A Nanobody Interface with a Roadblock/LAMTOR2 Domain

An aspartate projecting from a helix lay at the middle of the site on the target, a Roadblock/LAMTOR2 domain-containing protein from Verrucomicrobiae. Every structure and every judgment about binding here came from computation, not from experiment.

Target sequence: MNPQILSSSLAALRHTGSVFGVLLTKGREVLHQDTALPDDRLAELVANLDDIAYYFEQEKRRPDQISFGYDGGNLLLFLRGDLRLLLLHHQVDEVDDLAAAATGFLKDHAMSALVEQWALERSSA

Starting nanobody sequence: EVQLQASGGGLVQAGGSLRLSCAASGRTFGIIASAWFRQAPGKEREFVTAIFWLAGIASYTDSVKGRFTISRDNAKNTVYLEMNSLKPEDTAVYYCATTTRSRRKSLSDEERYDYWGQGTQVTVSS

This is the structural model for those sequences.
């Protein structure tokens, strides 16, 4: 398992299109964040995302992605079980391109032993 | 601590419309979701609708789908309930409720919500 490979892939997402923030969580645990948010705003965002993910888990209609507006930008949220990837971006018309990149990232990493191992190491730190 | 003020109730004829408001004040930092519940005389309080503040994603109980619309205005810390095609069975005290914490509970579960308004009476005459 190599956490640097995952971090490099997340950095690539950060430089895609107009992306200005990347957040990856497992449940409420932050696995990676590259955002300009202060700690209290990041915690609020993580709590919101966890609640939204839980809602969709209960609805039996589980979207793979959700796009919505946010003060100062746009949010594109990807749901894969307990794993949540959020991209903050400026250009609303790039959602399809960002979704393709994020889906590629998630296909490569979300169900892999690397992501599970990396998350376990972070949660025990 | 969050204080909630519900308003907009009243008496209306069946088929009519009302708009309820729920203004949040105090420590409104980090509001995650708001909901409307209602309680008719002699009945238990029941879920009507809820909305996530961040995403604007709404959920409705089946009996109000297509007739009621929940919305929020984040700048004003206010949630609205537009009620159309009102029926006598909609008569109840309507309570708004809000949470600032993720609760891993259904949006329809009263225990999810930390703060509650005093309620506003809606009466629909036939």
């Amino acid at each position: 398992m190599n956490p640097q490979i995952l971090s490099s892939s997340l950095a690539a997402l950060r430089h895609t299109g107009s992306v200005f923030g990347v957040l990856l969580t497992k449940g409420r645990e932050v696995l990676h964040q590259d955002t300009a948010l202060p700690d209290d705003r990041l915690a609020e965002l993580v709590a919101n995302l966890d609640d939204i993910a839980y809602y969709f888990e209960q609805e039996k209609r589980r979207p793979d992605q959700i796009s919505f507006g946010y003060d100062g930008g746009n949010l594109l949220l990807f749901l894969r079980g307990d794993l949540r990837l959020l991209l903050l971006h400026h250009q609303v018309d790039e959602v399809d391109d960002l979704a393709a990149a994020a889906t590629g990232f998630l296909k490569d990493h979300a169900m892999s032993a690397l992501v599970e191992q990396w998350a376990l190491e972070r949660s025990s730190a | 601590e969050v204080q909630l003020q519900a308003s907009g109730g009243g008496l209306v004829q069946a088929g009519g419309s009302l708009r309820l408001s729920c203004a949040a004040s105090g420590r409104t930092f980090g509001i995650i979701a708001s909901a409307w519940f209602r309680q008719a005389p002699g009945k238990e309080r029941e879920f009507v609708t809820a909305i996530f503040w961040l995403a604007g994603i709404a959920s409705y109980t089946d009996s109000v789908k297509g007739r009621f619309t929940i919305s929020r205005d984040n700048a004003k810390n206010t949630v609205y309930l537009e009620m159309n095609s009102l029926k006598p069975e909609d008569t109840a005290v309507y309570y708004c409720a809000t949470t600032t914490r993720s609760r891993r509970k259904s949006l329809s579960d009263e225990e999810r919500y930390d703060y509650w308004g005093q309620g506003t009476q809606v009466t629909v005459s036939s």

Numbering runs sequentially along each chain, not by an antibody scheme. The aspartate, Asp51, shared its helical surface with the target's polar Asn48 and Asp50 and the bulkier Ile52, Tyr54, Tyr55 and Phe56, beside a strand bearing Phe68 and Tyr70. Each mutant was made from the best design so far, termed the parent. Mutated residues always belong to the binder, and the residues they contact to the target.

The first mutant carried valine in place of Phe52 and phenylalanine in place of Leu54, both in CDR2. Phe52 had rested against Asp51, Ile52 and Tyr55, and Leu54 against Asn48, Phe68 and Tyr70. The pair was predicted to impair binding severely. No reliable pose emerged, perhaps because moving the ring left a gap at one position and crowded the other.

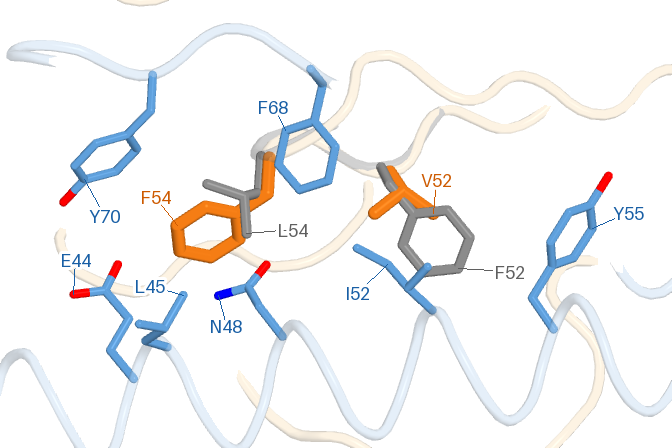
Valine in place of Phe52 and phenylalanine in place of Leu54 are laid onto the parent's pose, with old side chains gray, new ones orange and target residues, including Ile52, Tyr55 and Phe68, blue. In every panel, a dashed line is a polar contact in that particular model; the description keeps to bonds found in a majority of the models.

Next came glutamine in place of Ile32 (CDR1), tryptophan in place of Ser59 (CDR2) and asparagine in place of Ser102 (CDR3). Ile32 had touched Ala47, Asn48 and Asp51, Ser59 had met Tyr55, and Ser102 had hydrogen-bonded to Arg28, Asp50 and Asp51. The combination was computed to be strongly unfavorable. The binder could not be placed with confidence, and no single mutation could be blamed.

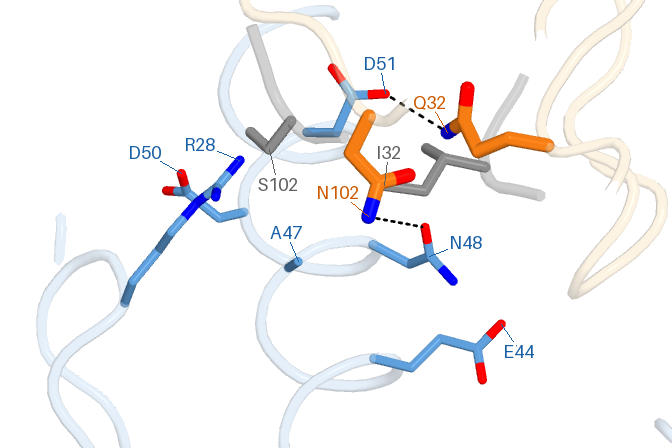
Asparagine in place of Ser102 and glutamine in place of Ile32 appear with target Arg28, Asn48, Asp50 and Asp51.

The third mutant had arginine in place of Gly30 in CDR1, with aspartate in place of Arg101 and glycine in place of Leu107 in CDR3. Gly30 had made a backbone hydrogen bond to Glu44, Arg101 had grazed Asp51, and Leu107 had leaned on Tyr55. These mutations were expected to hurt greatly. No dependable complex formed; lost packing and an added carboxylate near Asp51 were both plausible causes.

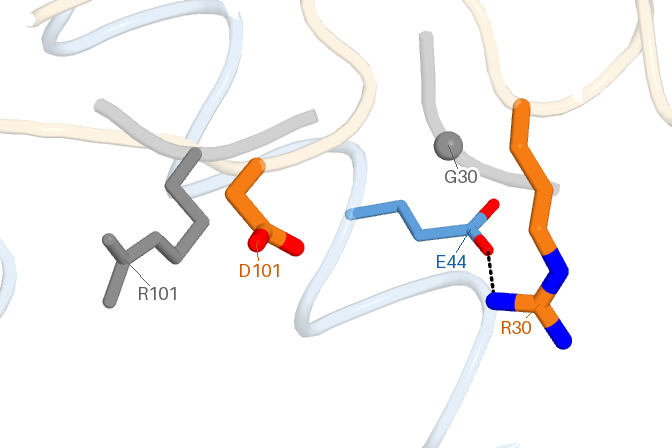
Arginine in place of Gly30 and aspartate in place of Arg101 are shown with target Glu44.

Asparagine in place of Thr99 altered a CDR3 residue that had no consistent target contact. This mutation was predicted to improve binding and was carried forward. Asn99 hydrogen-bonded to Asp51, probably because its amide reached farther toward the carboxylate than the threonine hydroxyl could.

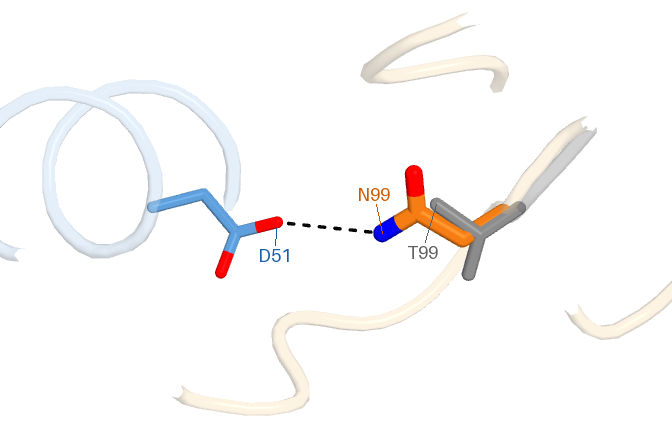
Asparagine in place of Thr99 is drawn beside target Asp51.

Threonine in place of Ala58 (CDR2) was then combined with valine in place of Thr100 and histidine in place of Arg104 (CDR3). Ala58 had only brushed Tyr55, and Thr100 had no steady partner. Arg104 had formed a salt bridge with Asp50 and held Tyr54 through packing and a backbone hydrogen bond, but lay near the target's Arg28 and Arg84. The set was computed to be favorable, and all three mutations entered the parent. His104 kept the Tyr54 contacts and hydrogen-bonded to Asp50, although the binder's Ser102 and Arg103 lost hydrogen bonds to Asp51. Thr58 and Val100 gained no contacts. Relief of charge repulsion may explain the gain, though histidine was not tested alone.

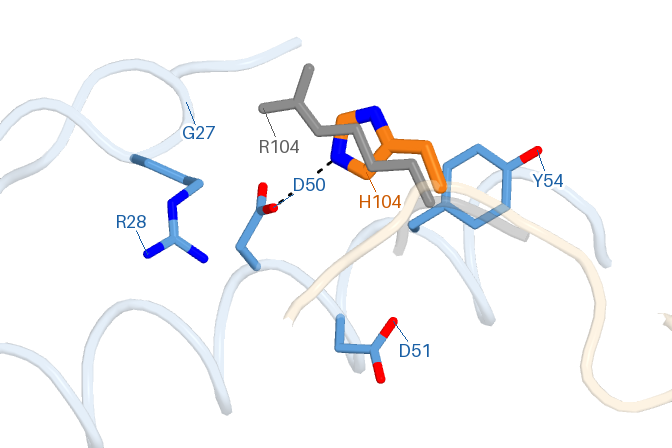
Histidine in place of Arg104 appears among target Arg28, Asp50 and Tyr54.

The sixth mutant put phenylalanine in place of Ile57, a CDR2 residue lying against Tyr55 and Phe56, and arginine in place of His104, the partner of Asp50 and Tyr54. It was expected to hurt. Phe57 touched Phe56 and Ile66 but left Tyr55, while Arg104 regained both its salt bridge and its positively charged neighbors. Either the altered packing or renewed repulsion could have been responsible.

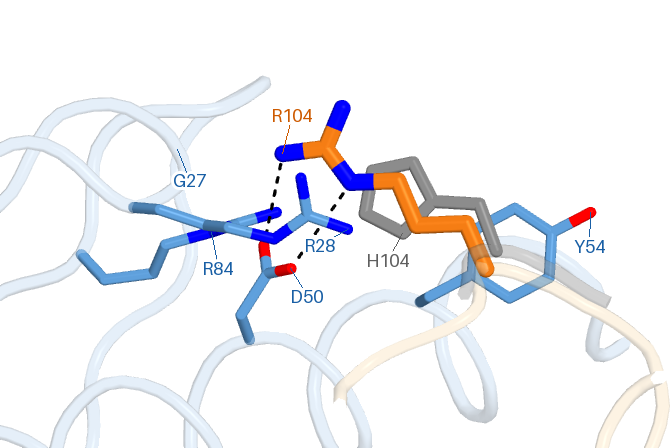
Arginine in place of His104 is shown with target Arg28, Asp50, Tyr54 and Arg84.

Valine in place of Ile32 removed one carbon from the side chain covering Ala47, Asn48 and Asp51. The mutation was predicted to impair binding sharply. Val32 no longer reached Ala47, and packing of the binder's Ile57 on Tyr55 and Ser102 on Asp51 also disappeared. Length at this position apparently helped to seat the other loops.

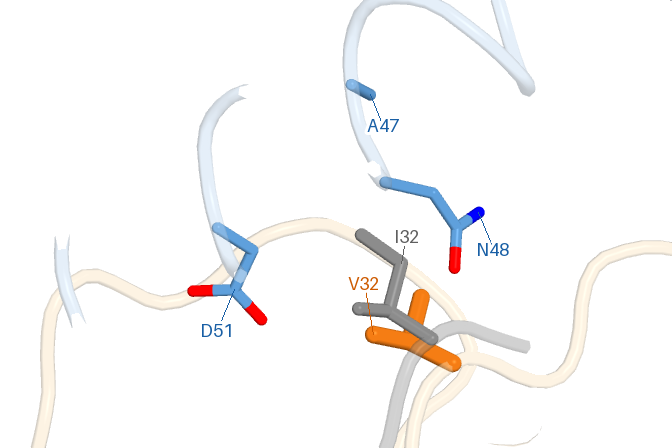
Valine in place of Ile32 faces target Ala47, Asn48 and Asp51.

Another mutant spanned all three loops, with proline in place of Ile31, asparagine in place of Ile57 and leucine in place of Arg112. Ile31 had skimmed Asn48, Ile57 had contacted Tyr55 and Phe56, and Arg112 had formed a salt bridge with Asp51. Together they were computed to be highly unfavorable, leaving no trustworthy pose. A constrained backbone, a polar group against aromatic rings and a missing charge could each have contributed.

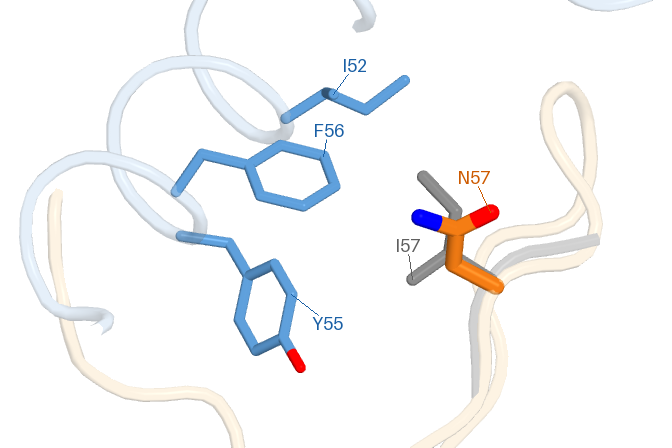
Asparagine in place of Ile57 is laid onto the parent's pose near target Tyr55 and Phe56.

Glutamine in place of Ile32 was next paired with arginine in place of Val100. The isoleucine had lain across Ala47, Asn48 and Asp51, whereas the valine had no regular contact. This mutant was predicted to impair binding. Gln32 touched only Asp51, Arg100 found no steady partner, and hydrogen bonds from the binder's Asn99 to Asp51 and Ser102 to Asp50 were lost. A polar amide may have suited this packing position poorly, though an effect of the arginine could not be excluded.

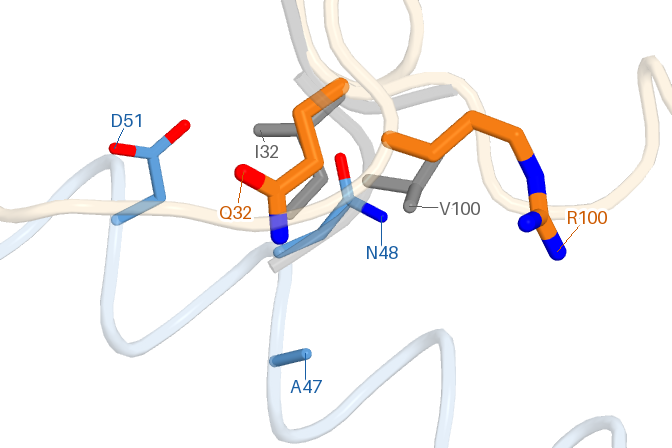
Glutamine in place of Ile32 and arginine in place of Val100 appear with target Ala47, Asn48 and Asp51.

The tenth mutant had serine in place of Ile32 and tyrosine in place of both Ile57 and Arg112. These residues had respectively covered the helix around Asn48, touched Tyr55 and Phe56, and paired with Asp51. The mutations were expected to hurt badly. Without a credible pose the cause remained open, although shortening residue 32 had already been costly by itself.

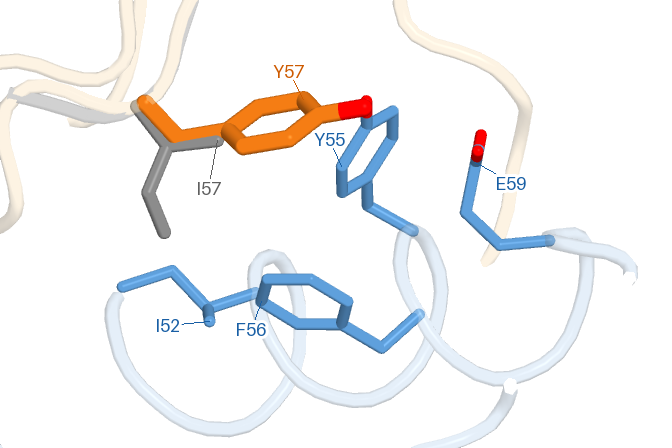
Tyrosine in place of Ile57 is laid onto the parent's pose beside target Tyr55, Phe56 and Glu59.

Within CDR1, threonine in place of Phe29 accompanied methionine in place of Ile32. Phe29 had rested on Arg41 and Glu44, and Ile32 on Ala47, Asn48 and Asp51. This pair was expected to help, and the mutant became the parent. Met32 retained the isoleucine's contacts, Thr29 only grazed Arg41 and Glu44, and the binder's Leu54 gained packing against Ile52. Flexible, nonpolar methionine may have let CDR2 settle more closely, but removing the ring could equally have done so.

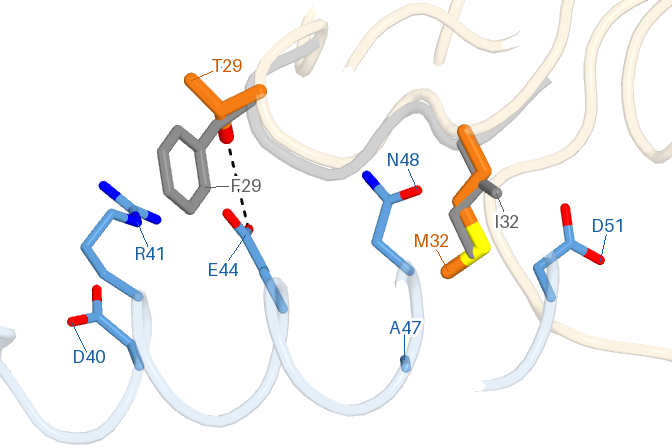
Methionine in place of Ile32 and threonine in place of Phe29 are shown with target Arg41, Glu44, Ala47, Asn48 and Asp51.

Glutamine in place of Arg112 changed only the CDR3 residue salt-bridged to Asp51. It was computed to be very unfavorable, and no convincing pose remained. A neutral amide seemingly could not substitute for arginine's charge and reach.

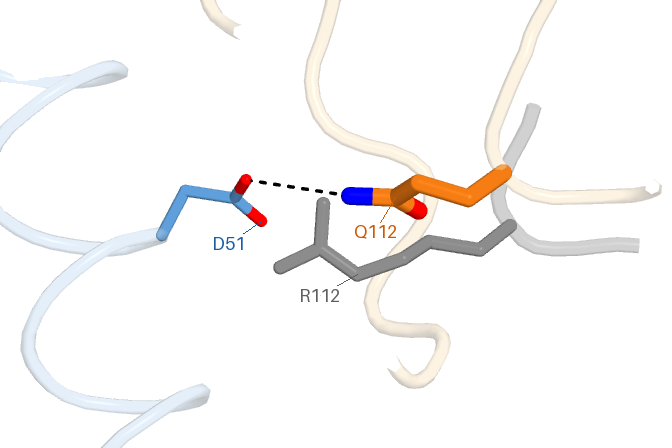
Glutamine in place of Arg112 is drawn with target Asp51.

A further CDR3 mutant carried glycine in place of both Arg101 and Ser102, and valine in place of Leu107. Arg101 had lightly contacted Asp51, Ser102 had hydrogen-bonded to Asp50 and the Asp51 backbone, and Leu107 had touched Tyr55. The set was predicted to impair binding greatly. Val107 still met Tyr55, but Gly101 had no steady contact and Gly102 made only a backbone hydrogen bond to Arg28. The binder's Asn99 lost its bond to Asp51, and Leu54 left Ile52. Adjacent glycines may have loosened the loop as well as removing the serine hydroxyl.

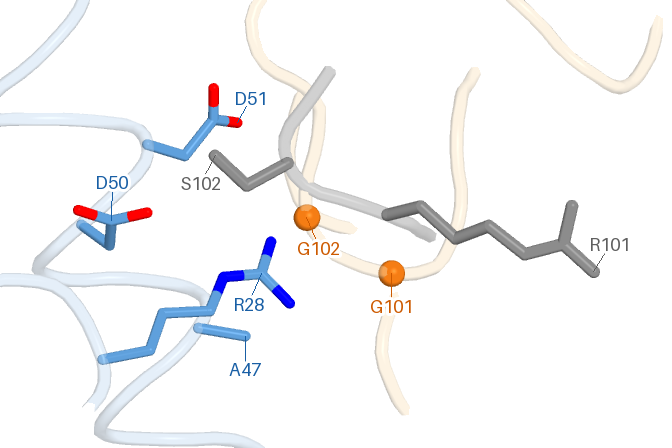
Glycines in place of Arg101 and Ser102 appear with target Arg28, Asp50 and Asp51.

In CDR2, tyrosine in place of Phe52 was joined by arginine in place of Thr58 and isoleucine in place of Ser59. All had touched Tyr55, Thr58 only marginally, and Phe52 had also met Asp51 and Ile52. The result was computed to be strongly unfavorable. The pose shifted, with Tyr52 hydrogen-bonding to Asp51, Arg58 brushing the strand and Ile59 meeting Ile52 and Tyr55. The binder's Leu54 left Asn48, Ile52 and Phe68 for Glu44, a loss of nonpolar packing that the new contacts probably could not repay.

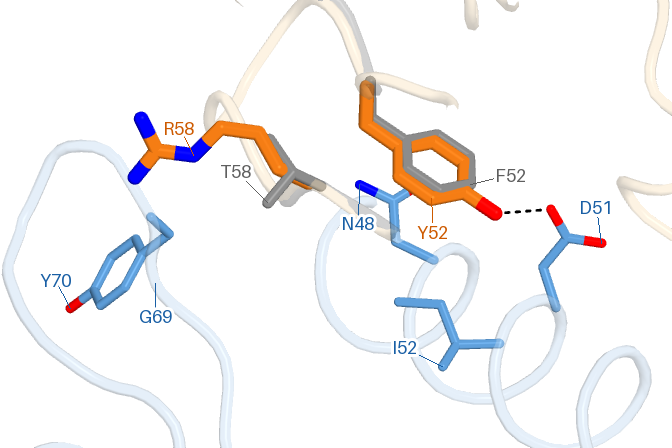
Tyrosine in place of Phe52 and arginine in place of Thr58 are shown near target Asp51, Ile52 and Tyr70, with the parent laid onto the new pose.

Tyrosine in place of Phe52 was then examined alone, adding a hydroxyl to the ring that lay on Asp51, Ile52 and Tyr55. It was expected to hurt, though less than the triple mutant. Tyr52 kept that packing and hydrogen-bonded to Asp51, as did the binder's Ser102. However, the bonds from Asn99 to Asp51 and Ser102 to Asp50 vanished, along with Leu54's contact with Ile52. The hydroxyl seemed to compete with an existing polar network.

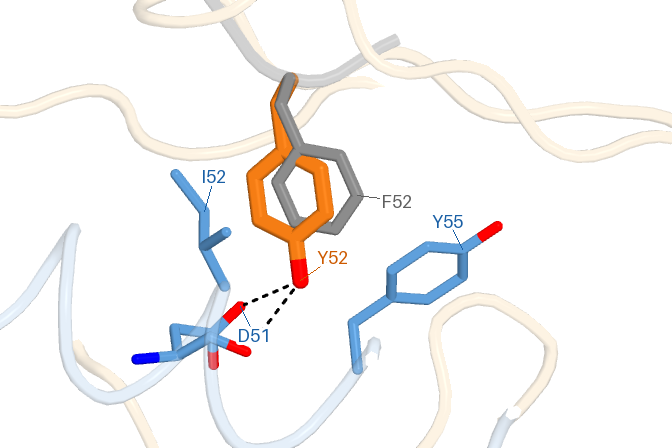
Tyrosine in place of Phe52 faces target Asp51, Ile52 and Tyr55.

The sixteenth mutant combined serine in place of Leu54, arginine in place of His104 and methionine in place of Lys105. Leu54 had nestled among Asn48, Ile52, Phe68 and Leu75, His104 had engaged Asp50 and Tyr54, and Lys105 had scarcely reached Tyr54. These mutations were predicted to impair binding severely, and the complex could not be modelled reliably. Serine probably left the hydrophobic patch unfilled, although its effect was not isolated.

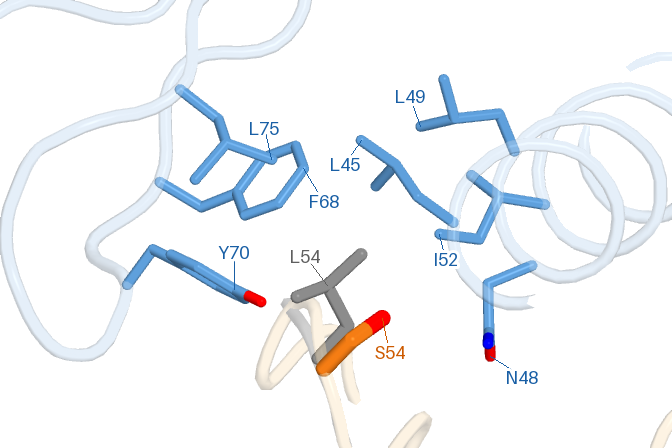
Serine in place of Leu54 appears among target Asn48, Ile52, Phe68 and Leu75.

Leucine in place of Asn99 exchanged an amide hydrogen-bonded to Asp51 for a nonpolar group of similar shape. The exchange was computed to be unfavorable. Leu99 merely brushed Asp51, while the binder's Ser102 lost Asp50 and Leu54 lost Ile52. Together with the threonine comparison, this suggested that the position needed both reach and a hydrogen-bond donor.

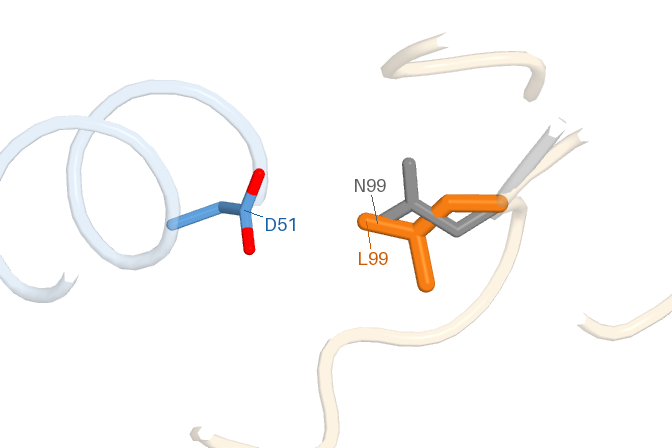
Leucine in place of Asn99 is drawn beside target Asp51.

The best design overall was therefore the eleventh mutant, which differed from the start by Thr29, Met32, Thr58, Asn99, Val100 and His104. Together these were predicted to improve binding greatly, although the modelled interface was only moderately confident.

Final nanobody sequence: EVQLQASGGGLVQAGGSLRLSCAASGRTTGIMASAWFRQAPGKEREFVTAIFWLAGITSYTDSVKGRFTISRDNAKNTVYLEMNSLKPEDTAVYYCATNVRSRHKSLSDEERYDYWGQGTQVTVSS

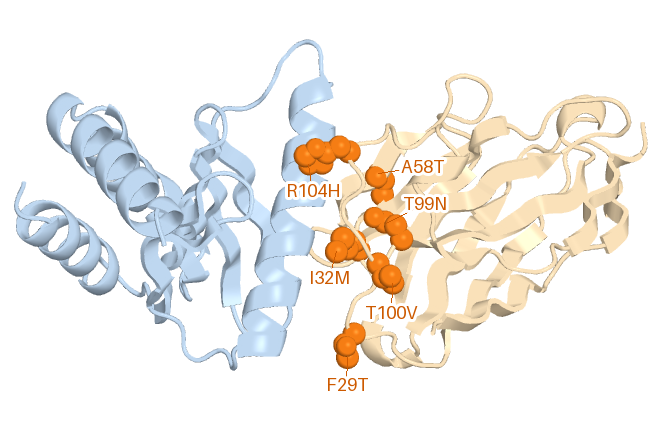
The final complex is shown with the target pale blue, the binder pale orange and side chains that differ from the start as orange spheres.

The predictions favored a binder that met the target's Asp51 and Asp50 with complementary polar groups: a positive arginine at 112, an asparagine amide at 99 and, on less direct evidence, a serine hydroxyl at 102. Histidine appeared preferable to arginine at 104, near the target's Arg28 and Arg84, although it was never compared alone. Around this polar center, the predictions favored nonpolar packing, with methionine or isoleucine at binder position 32 reaching Ala47, phenylalanine at 52 against Ile52 and Tyr55, and leucine at 54 beside Phe68. The binder's Ile57 and Leu107 covered Phe56 and Tyr55, though these, like Leu54, were changed only in combinations. The changes predicted to be best avoided were shortening residue 32, neutralizing residue 112, removing the donor at 99 and adding a hydroxyl at 52, where new hydrogen bonds came at the expense of those already in place.